Interviewer: One arginine of the target, an HTH cro/C1-type domain-containing protein, lies against both the first and third helices of our 92-residue minibinder.

The target sequence is MVLLRAHLGEALRRARQEQGRTLRQVSADAAVSLGYLSEVERGQKEPSSELLSAICMALDLPLSRVLTEVAQTVLVAEPTRLTVVGTNSAPKDIVDAA

The binder starts as DIIDDIEDELKEGREMLKILKKALGDKDDDKPQVKIFSRALKALEKKFDELKDAGDDGGDPDEKTEEILFAIFEAIDDLIDQAMEIDKKLKN

Predicted complex (target, then binder):
Amino acid sequence: MVLLRAHLGEALRRARQEQGRTLRQVSADAAVSLGYLSEVERGQKEPSSELLSAICMALDLPLSRVLTEVAQTVLVAEPTRLTVVGTNSAPKDIVDAA
Amino acid sequence: DIIDDIEDELKEGREMLKILKKALGDKDDDKPQVKIFSRALKALEKKFDELKDAGDDGGDPDEKTEEILFAIFEAIDDLIDQAMEIDKKLKN
Repeated sequence: MVLLRAHLGEALRRARQEQGRTLRQVSADAAVSLGYLSEVERGQKEPSSELLSAICMALDLPLSRVLTEVAQTVLVAEPTRLTVVGTNSAPKDIVDAA
Repeated sequence: DIIDDIEDELKEGREMLKILKKALGDKDDDKPQVKIFSRALKALEKKFDELKDAGDDGGDPDEKTEEILFAIFEAIDDLIDQAMEIDKKLKN
């Protein structure tokens, strides 16, 4: 089973790093411990809706944007991801949107 | 406590190292990734130990030392994340 929390954690970590923010800064803003945020980003914990919202608010990110990132990651990871049949290597170009 | 958080993170790093060794097997061909990870983790542990020893006179670390400790935690966390990415690709 594809672990949703792993993809969610990756998206949150990517967003934090793109902003140049540390685990310390975001965990303080979200009112969660440093270790907890690290575990969430690593996919070792699945945050409640309340904690996820707090983390997203700390990142100044809409939850919808995080969920869109997760959906793109899941799409690439699925065995039946979108592949253009008959084009020899085309499917990789579709995921460059960020 | 940042000291406790780093100690836990180092433990997680050592567990991740075991996972990588198991996933890559005992072949020397696969050891460059393990070797790089192991050396980086050891360097961070060494720096952490030096800071612990310097601040072992009790009380809270000063602001400069605290900033370095948080940077060490962040670096260990990044190493573990990179190792998890390698492990995921080996399972695909």

What surrounds that arginine?

Designer: It is the target's R42, in a largely helical site with more arginines, R13 and R24, and the leucines L23 and L34. The binder meets them mainly with helix 3. All structures and binding outcomes here are computed, and none is measured.

Interviewer: What does the binder replacement D81→F do?

Designer: The modelled interaction gets much weaker. D81, on helix 3, forms a salt bridge with the target's R13, which phenylalanine cannot keep. The variant has no reliable pose, so that explanation is only an inference.

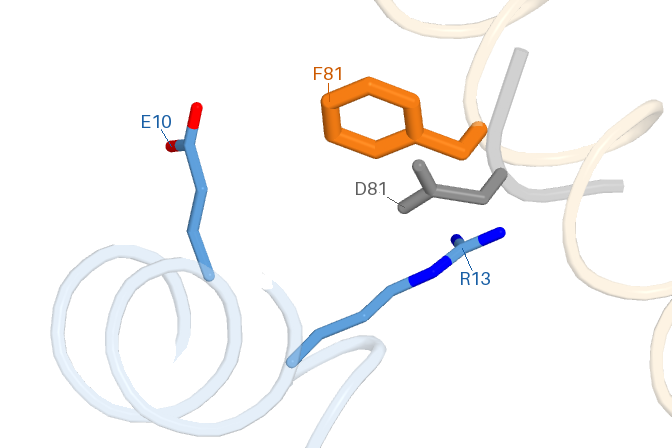
D81→F near target E10 and R13, with the old side chain gray, the new one orange and target residues blue. The close-ups each come from a single predicted structure, whose polar contacts are dashed; some don't hold up in repeat predictions, and the text doesn't count them.

Interviewer: Back on the starting design, how about D5→Y, E67→Q, F73→W and I80→E?

Designer: They are predicted to be strongly deleterious, leaving the binder's placement uncertain. Glutamine gives up E67's salt bridge to the target's R24, and tryptophan may crowd the spot F73 fills against target L23, L34 and S38. No single replacement can be blamed.

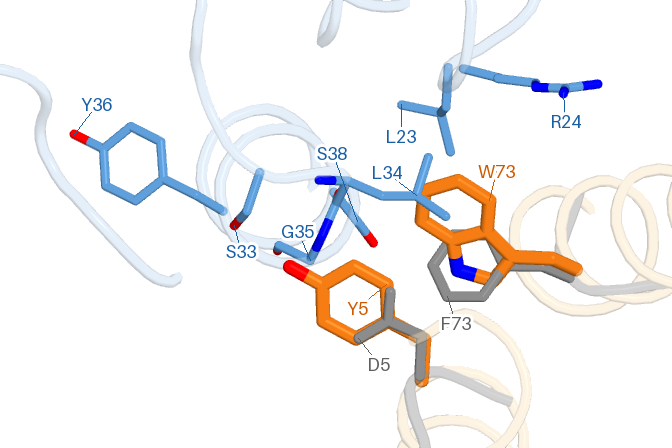
F73→W and D5→Y overlaid on the earlier pose, near target L23, L34 and S38.

Interviewer: And E9→W, D77→F and D81→W?

Designer: Far inferior by the score, again without a dependable pose. These acids pair with the target's R13 and R42, and D77 also hydrogen-bonds to its S38. Bulky rings probably cannot substitute for that whole network.

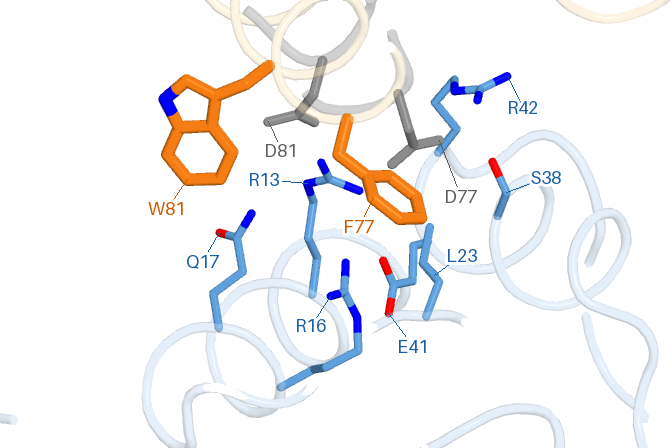
D77→F and D81→W overlaid on the earlier pose, near target R13, S38 and R42.

Interviewer: What about F70→W, E74→Q, D77→Q and M84→D?

Designer: The modelled interaction weakens sharply, and no clear pose emerges. The glutamines remove charges that pair with target R13, R16 and R42. That is a plausible cause, though the side chains resting on R24 and R42 change too.

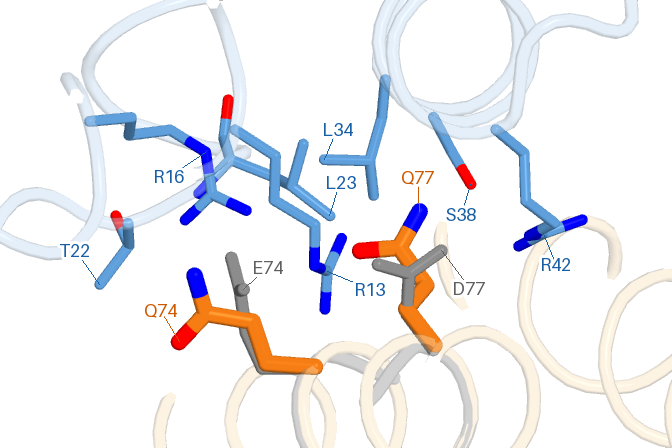
E74→Q and D77→Q overlaid on the earlier pose, near target R13, R16 and R42.

Interviewer: What happens with E67→D?

Designer: The modelled interaction gets stronger, making this the best design so far. The shorter acid on helix 3 keeps the salt bridge with the target's R24, while the binder's E12 gains a hydrogen bond to target Q44. The local contacts don't explain the gain.

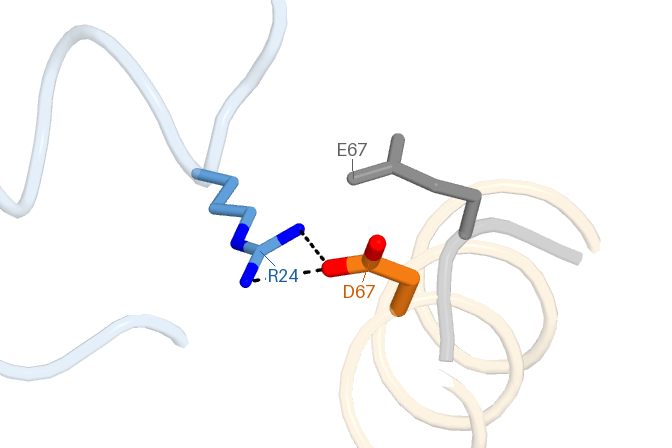
E67→D beside target R24.

Interviewer: Building on that, E9→Y, E66→W and I80→Y?

Designer: That step is predicted to be highly deleterious, with no trustworthy pose. Tyrosine cannot reproduce E9's salt bridge from helix 1 to the target's R42, and a ring at 80 may crowd the same arginine.

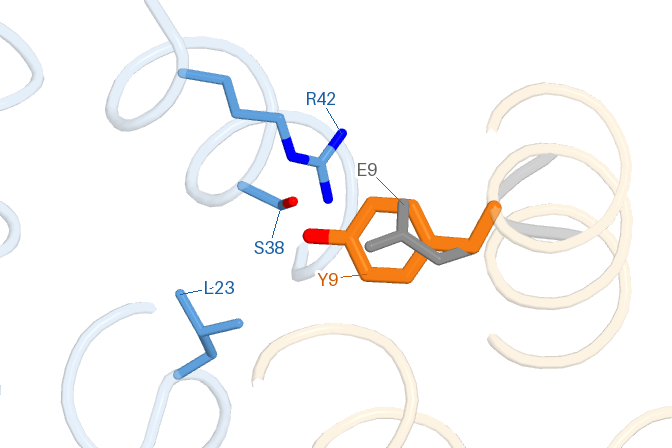
E9→Y overlaid on the earlier pose, near target S38 and R42.

Interviewer: And D81→F, now with D67 present?

Designer: This time it is predicted to be beneficial, and it is kept. The ring lies against the target's R13, E41 and R42, while the binder's D78 supplies a salt bridge to R13. Arginine's flat end and hydrocarbon stem can suit an aromatic neighbor. Only E67→D separates this from the first step, so the outcome depends on context in a way the contacts leave unexplained.

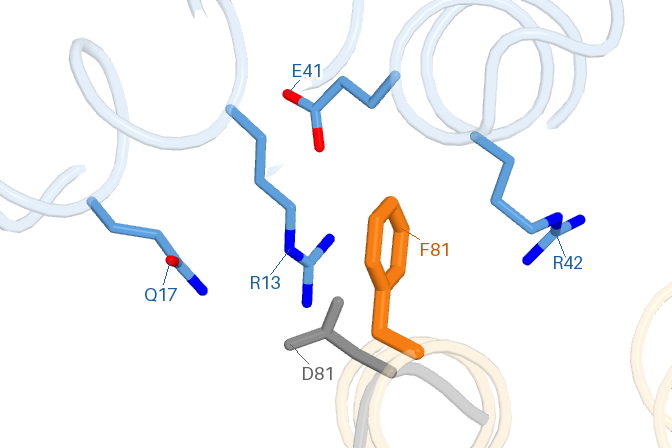
D81→F among target R13, E41 and R42.

Interviewer: How does F73→N fare?

Designer: It is far inferior by the score, and the pose becomes unreliable. F73, in mid-helix 3, covers the target's L23, L34 and S38. A small polar amide presumably leaves those leucines poorly covered.

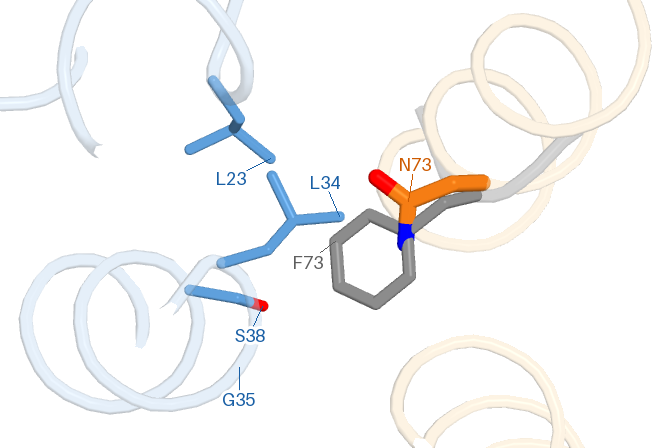
F73→N overlaid on the earlier pose, near target L23, L34 and S38.

Interviewer: Take D5→G, E66→Y, D77→V and I80→Y.

Designer: The modelled interaction becomes much weaker, with no settled pose. Valine cannot make D77's salt bridges to target R13 and R42, and tyrosine drops E66's to R24. Glycine may also loosen helix 1.

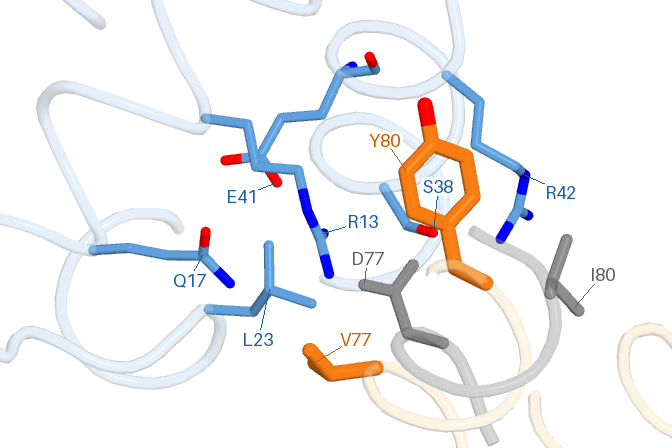
D77→V and I80→Y overlaid on the earlier pose, near target R13, S38 and R42.

Interviewer: What of F70→Y, E74→D, I80→L and M84→E?

Designer: Together they are superior by the score, and all are carried forward. E84 adds a salt bridge to the target's R42 and a hydrogen bond to its Q44, which methionine did not make. Y70 still rests on R24 and L34, and L80 on R42. D74 loses the hydrogen bonds to the backbone of target L23 and R24, and the binder's E12 takes over from E9 in pairing with R42. E84 may drive the gain, but it is not isolated.

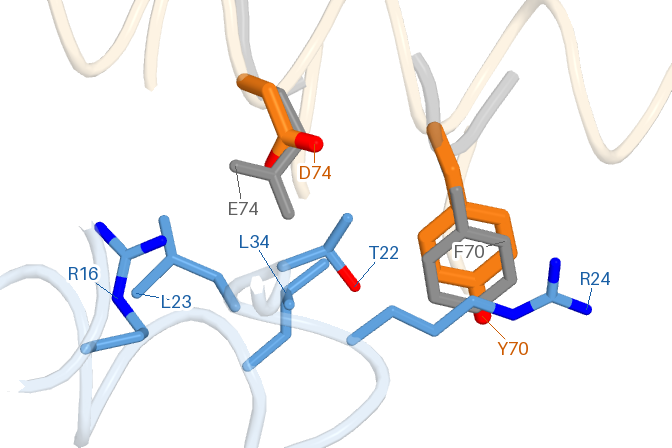
E74→D and F70→Y near target T22, L23, R24 and L34.

Interviewer: And G55→D?

Designer: It is predicted to be neutral and is not kept. This helix 2 position makes no lasting contact with the target in either form.

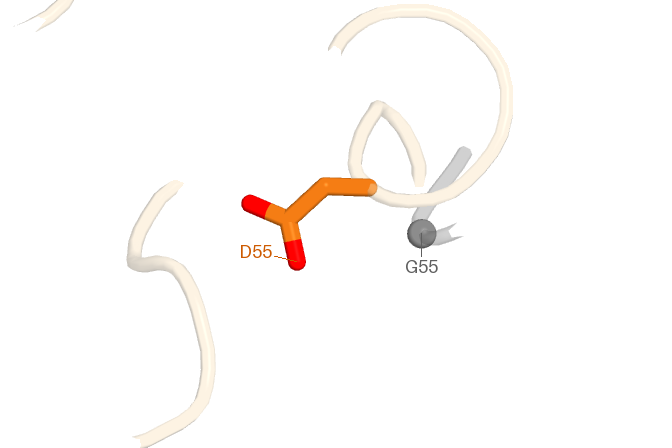
G55→D, with no target residue close enough to draw.

Interviewer: What follows from E12→D, F73→V and D78→T?

Designer: A much weaker modelled interaction, and no credible pose. Valine has less surface to offer the target's leucines, threonine gives up D78's salt bridge to R13, and the shorter acid at 12 may not reach R42. Any could contribute.

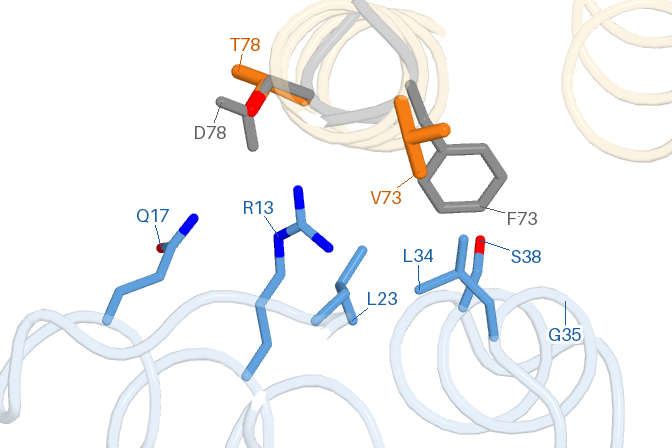
F73→V and D78→T overlaid on the earlier pose, near target R13, Q17, L23 and L34.

Interviewer: How about E15→K, E85→K and K88→R?

Designer: The set is predicted to be beneficial and becomes the best design so far. Near the end of helix 3, K85 forms a salt bridge with the target's E10, where glutamate had no steady partner. R88 settles against target A6, which lysine only grazed. K15 makes no steady contact, and the binder's E9 reclaims R42 from E12. Matching E10's charge probably helps, though the credit cannot be divided.

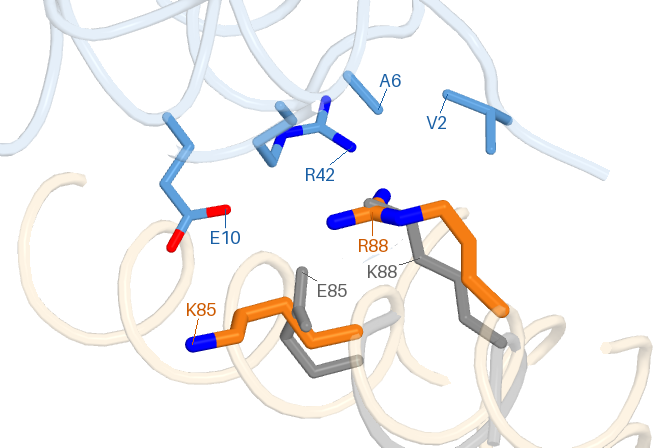
K88→R and E85→K near target A6 and E10.

Interviewer: What does F73→I do?

Designer: The modelled interaction gets far weaker. The binder shifts, leaving I73 against the target's R42 instead of L23, L34 and S38, and the binder's E9 loses its bonds to S38 and R42. Being hydrophobic seems insufficient here, and the ring's shape probably matters.

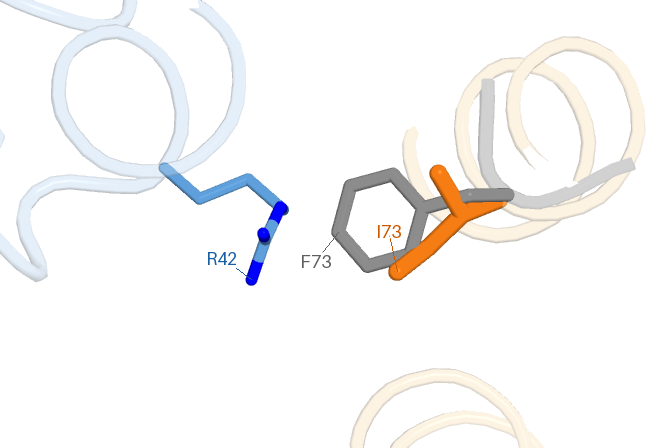
F73→I near target R42, with the old binder overlaid on the new pose.

Interviewer: And E9→M, Y70→F, D78→A and F81→I?

Designer: They are greatly inferior by the score, with the pose in doubt. The step removes acids that pair with target R42 and R13, along with the ring lying between those arginines. The combined loss may be too much.

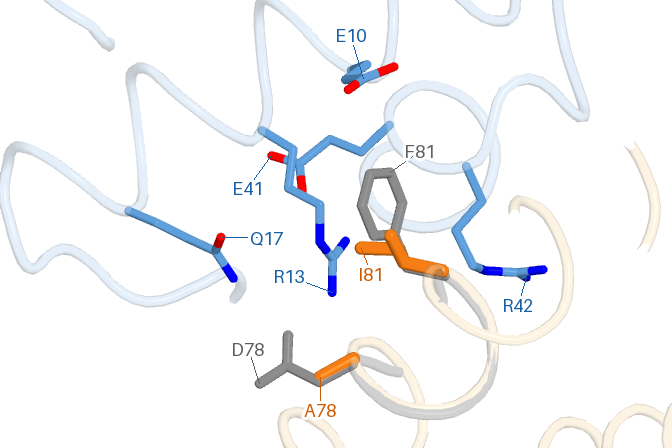
F81→I and D78→A overlaid on the earlier pose, near target R13, Q17 and R42.

Interviewer: What about K21→N, A54→Q, P61→K and E66→T?

Designer: The modelled interaction hardly changes, so none is kept. Only position 66 touches the target, and threonine loses its salt bridge to R24. That bridge appears dispensable, perhaps because the binder's D67 also pairs with R24.

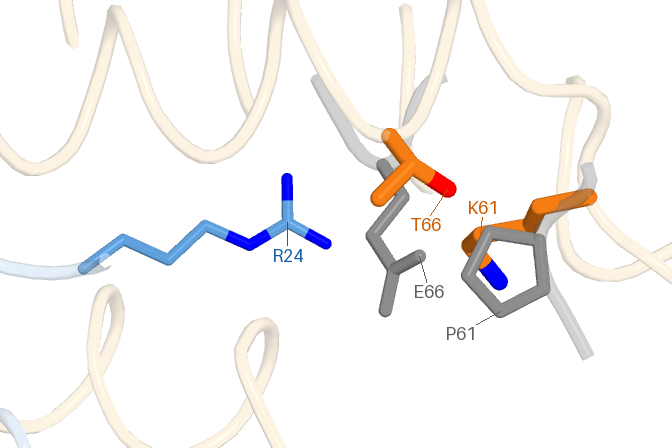
E66→T and P61→K, with target R24.

Interviewer: How do E9→D, E66→M, D74→E and L80→Q fare?

Designer: They are predicted to be severely deleterious. E74 gains a salt bridge to the target's R16 and a hydrogen bond to the L23 backbone. However, D9 keeps R42 but loses S38, M66 leaves R24, and Q80 puts a polar group against R42. Added contacts at one position evidently don't guarantee a better design.

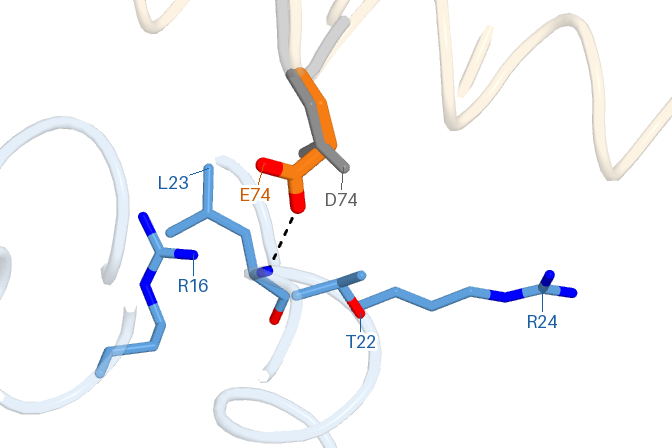
D74→E near target R16, T22, L23 and R24.

Interviewer: And D5→S?

Designer: It is about level by the score and is not adopted. On helix 1, serine only brushes the target's L34, where aspartate rested against it. The binder's E9 also loses its salt bridge to R42, suggesting some tolerance along this helix.

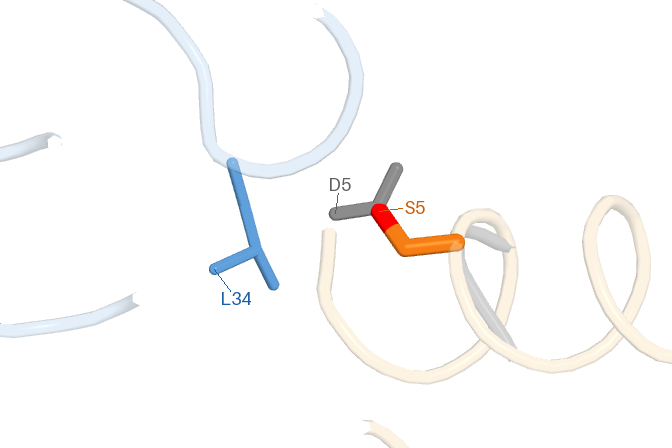
D5→S beside target L34.

Interviewer: What does K27→P change?

Designer: It is predicted to be neutral, so lysine stays. Neither residue holds a contact with the target from this loop, and loops often accommodate proline.

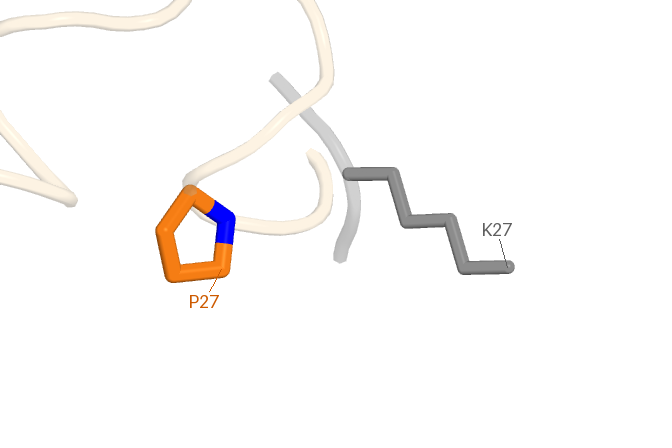
K27→P with the old binder overlaid on the new pose, and no target residue close enough to draw.

Interviewer: Which design is best overall?

Designer: The one carrying E15→K, E67→D, F70→Y, E74→D, I80→L, D81→F, M84→E, E85→K and K88→R. It is far superior to the start by the score, with a confidently predicted interface.

Its sequence is DIIDDIEDELKEGRKMLKILKKALGDKDDDKPQVKIFSRALKALEKKFDELKDAGDDGGDPDEKTEDILYAIFDAIDDLLFQAEKIDRKLKN

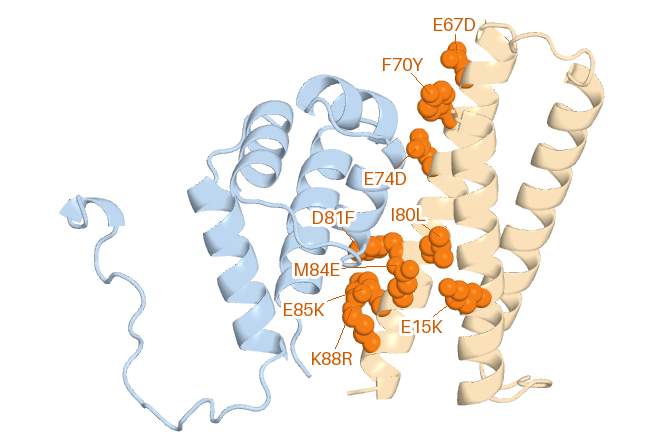
The final complex, with the target pale blue, the binder pale orange and side chains that differ from the start as orange spheres.

Interviewer: So what does this target want from a binder?

Designer: The predictions favor a helix with a nonpolar patch surrounded by matched charges. The clearest preference is phenylalanine at binder position 73, over the target's L23, L34 and S38. An aromatic at 70 covers R24 and L34, an aliphatic side chain at 80 meets R42, and phenylalanine at 81 fits between R13 and R42, though its benefit appears only with D67 present.

Acids face the target's arginines: D67 at R24, D77 at R13 and R42, D78 at R13, and E9 and E84 at R42. Beyond them, K85 meets the target's E10 and R88 its A6. Apart from D67, the evidence for these comes from grouped replacements.

The predictions argue against smaller side chains at 73 and, less directly, against removing the charge at 77 or 78 or trading several acids for bulky rings. The positions tried away from the interface show no benefit of their own.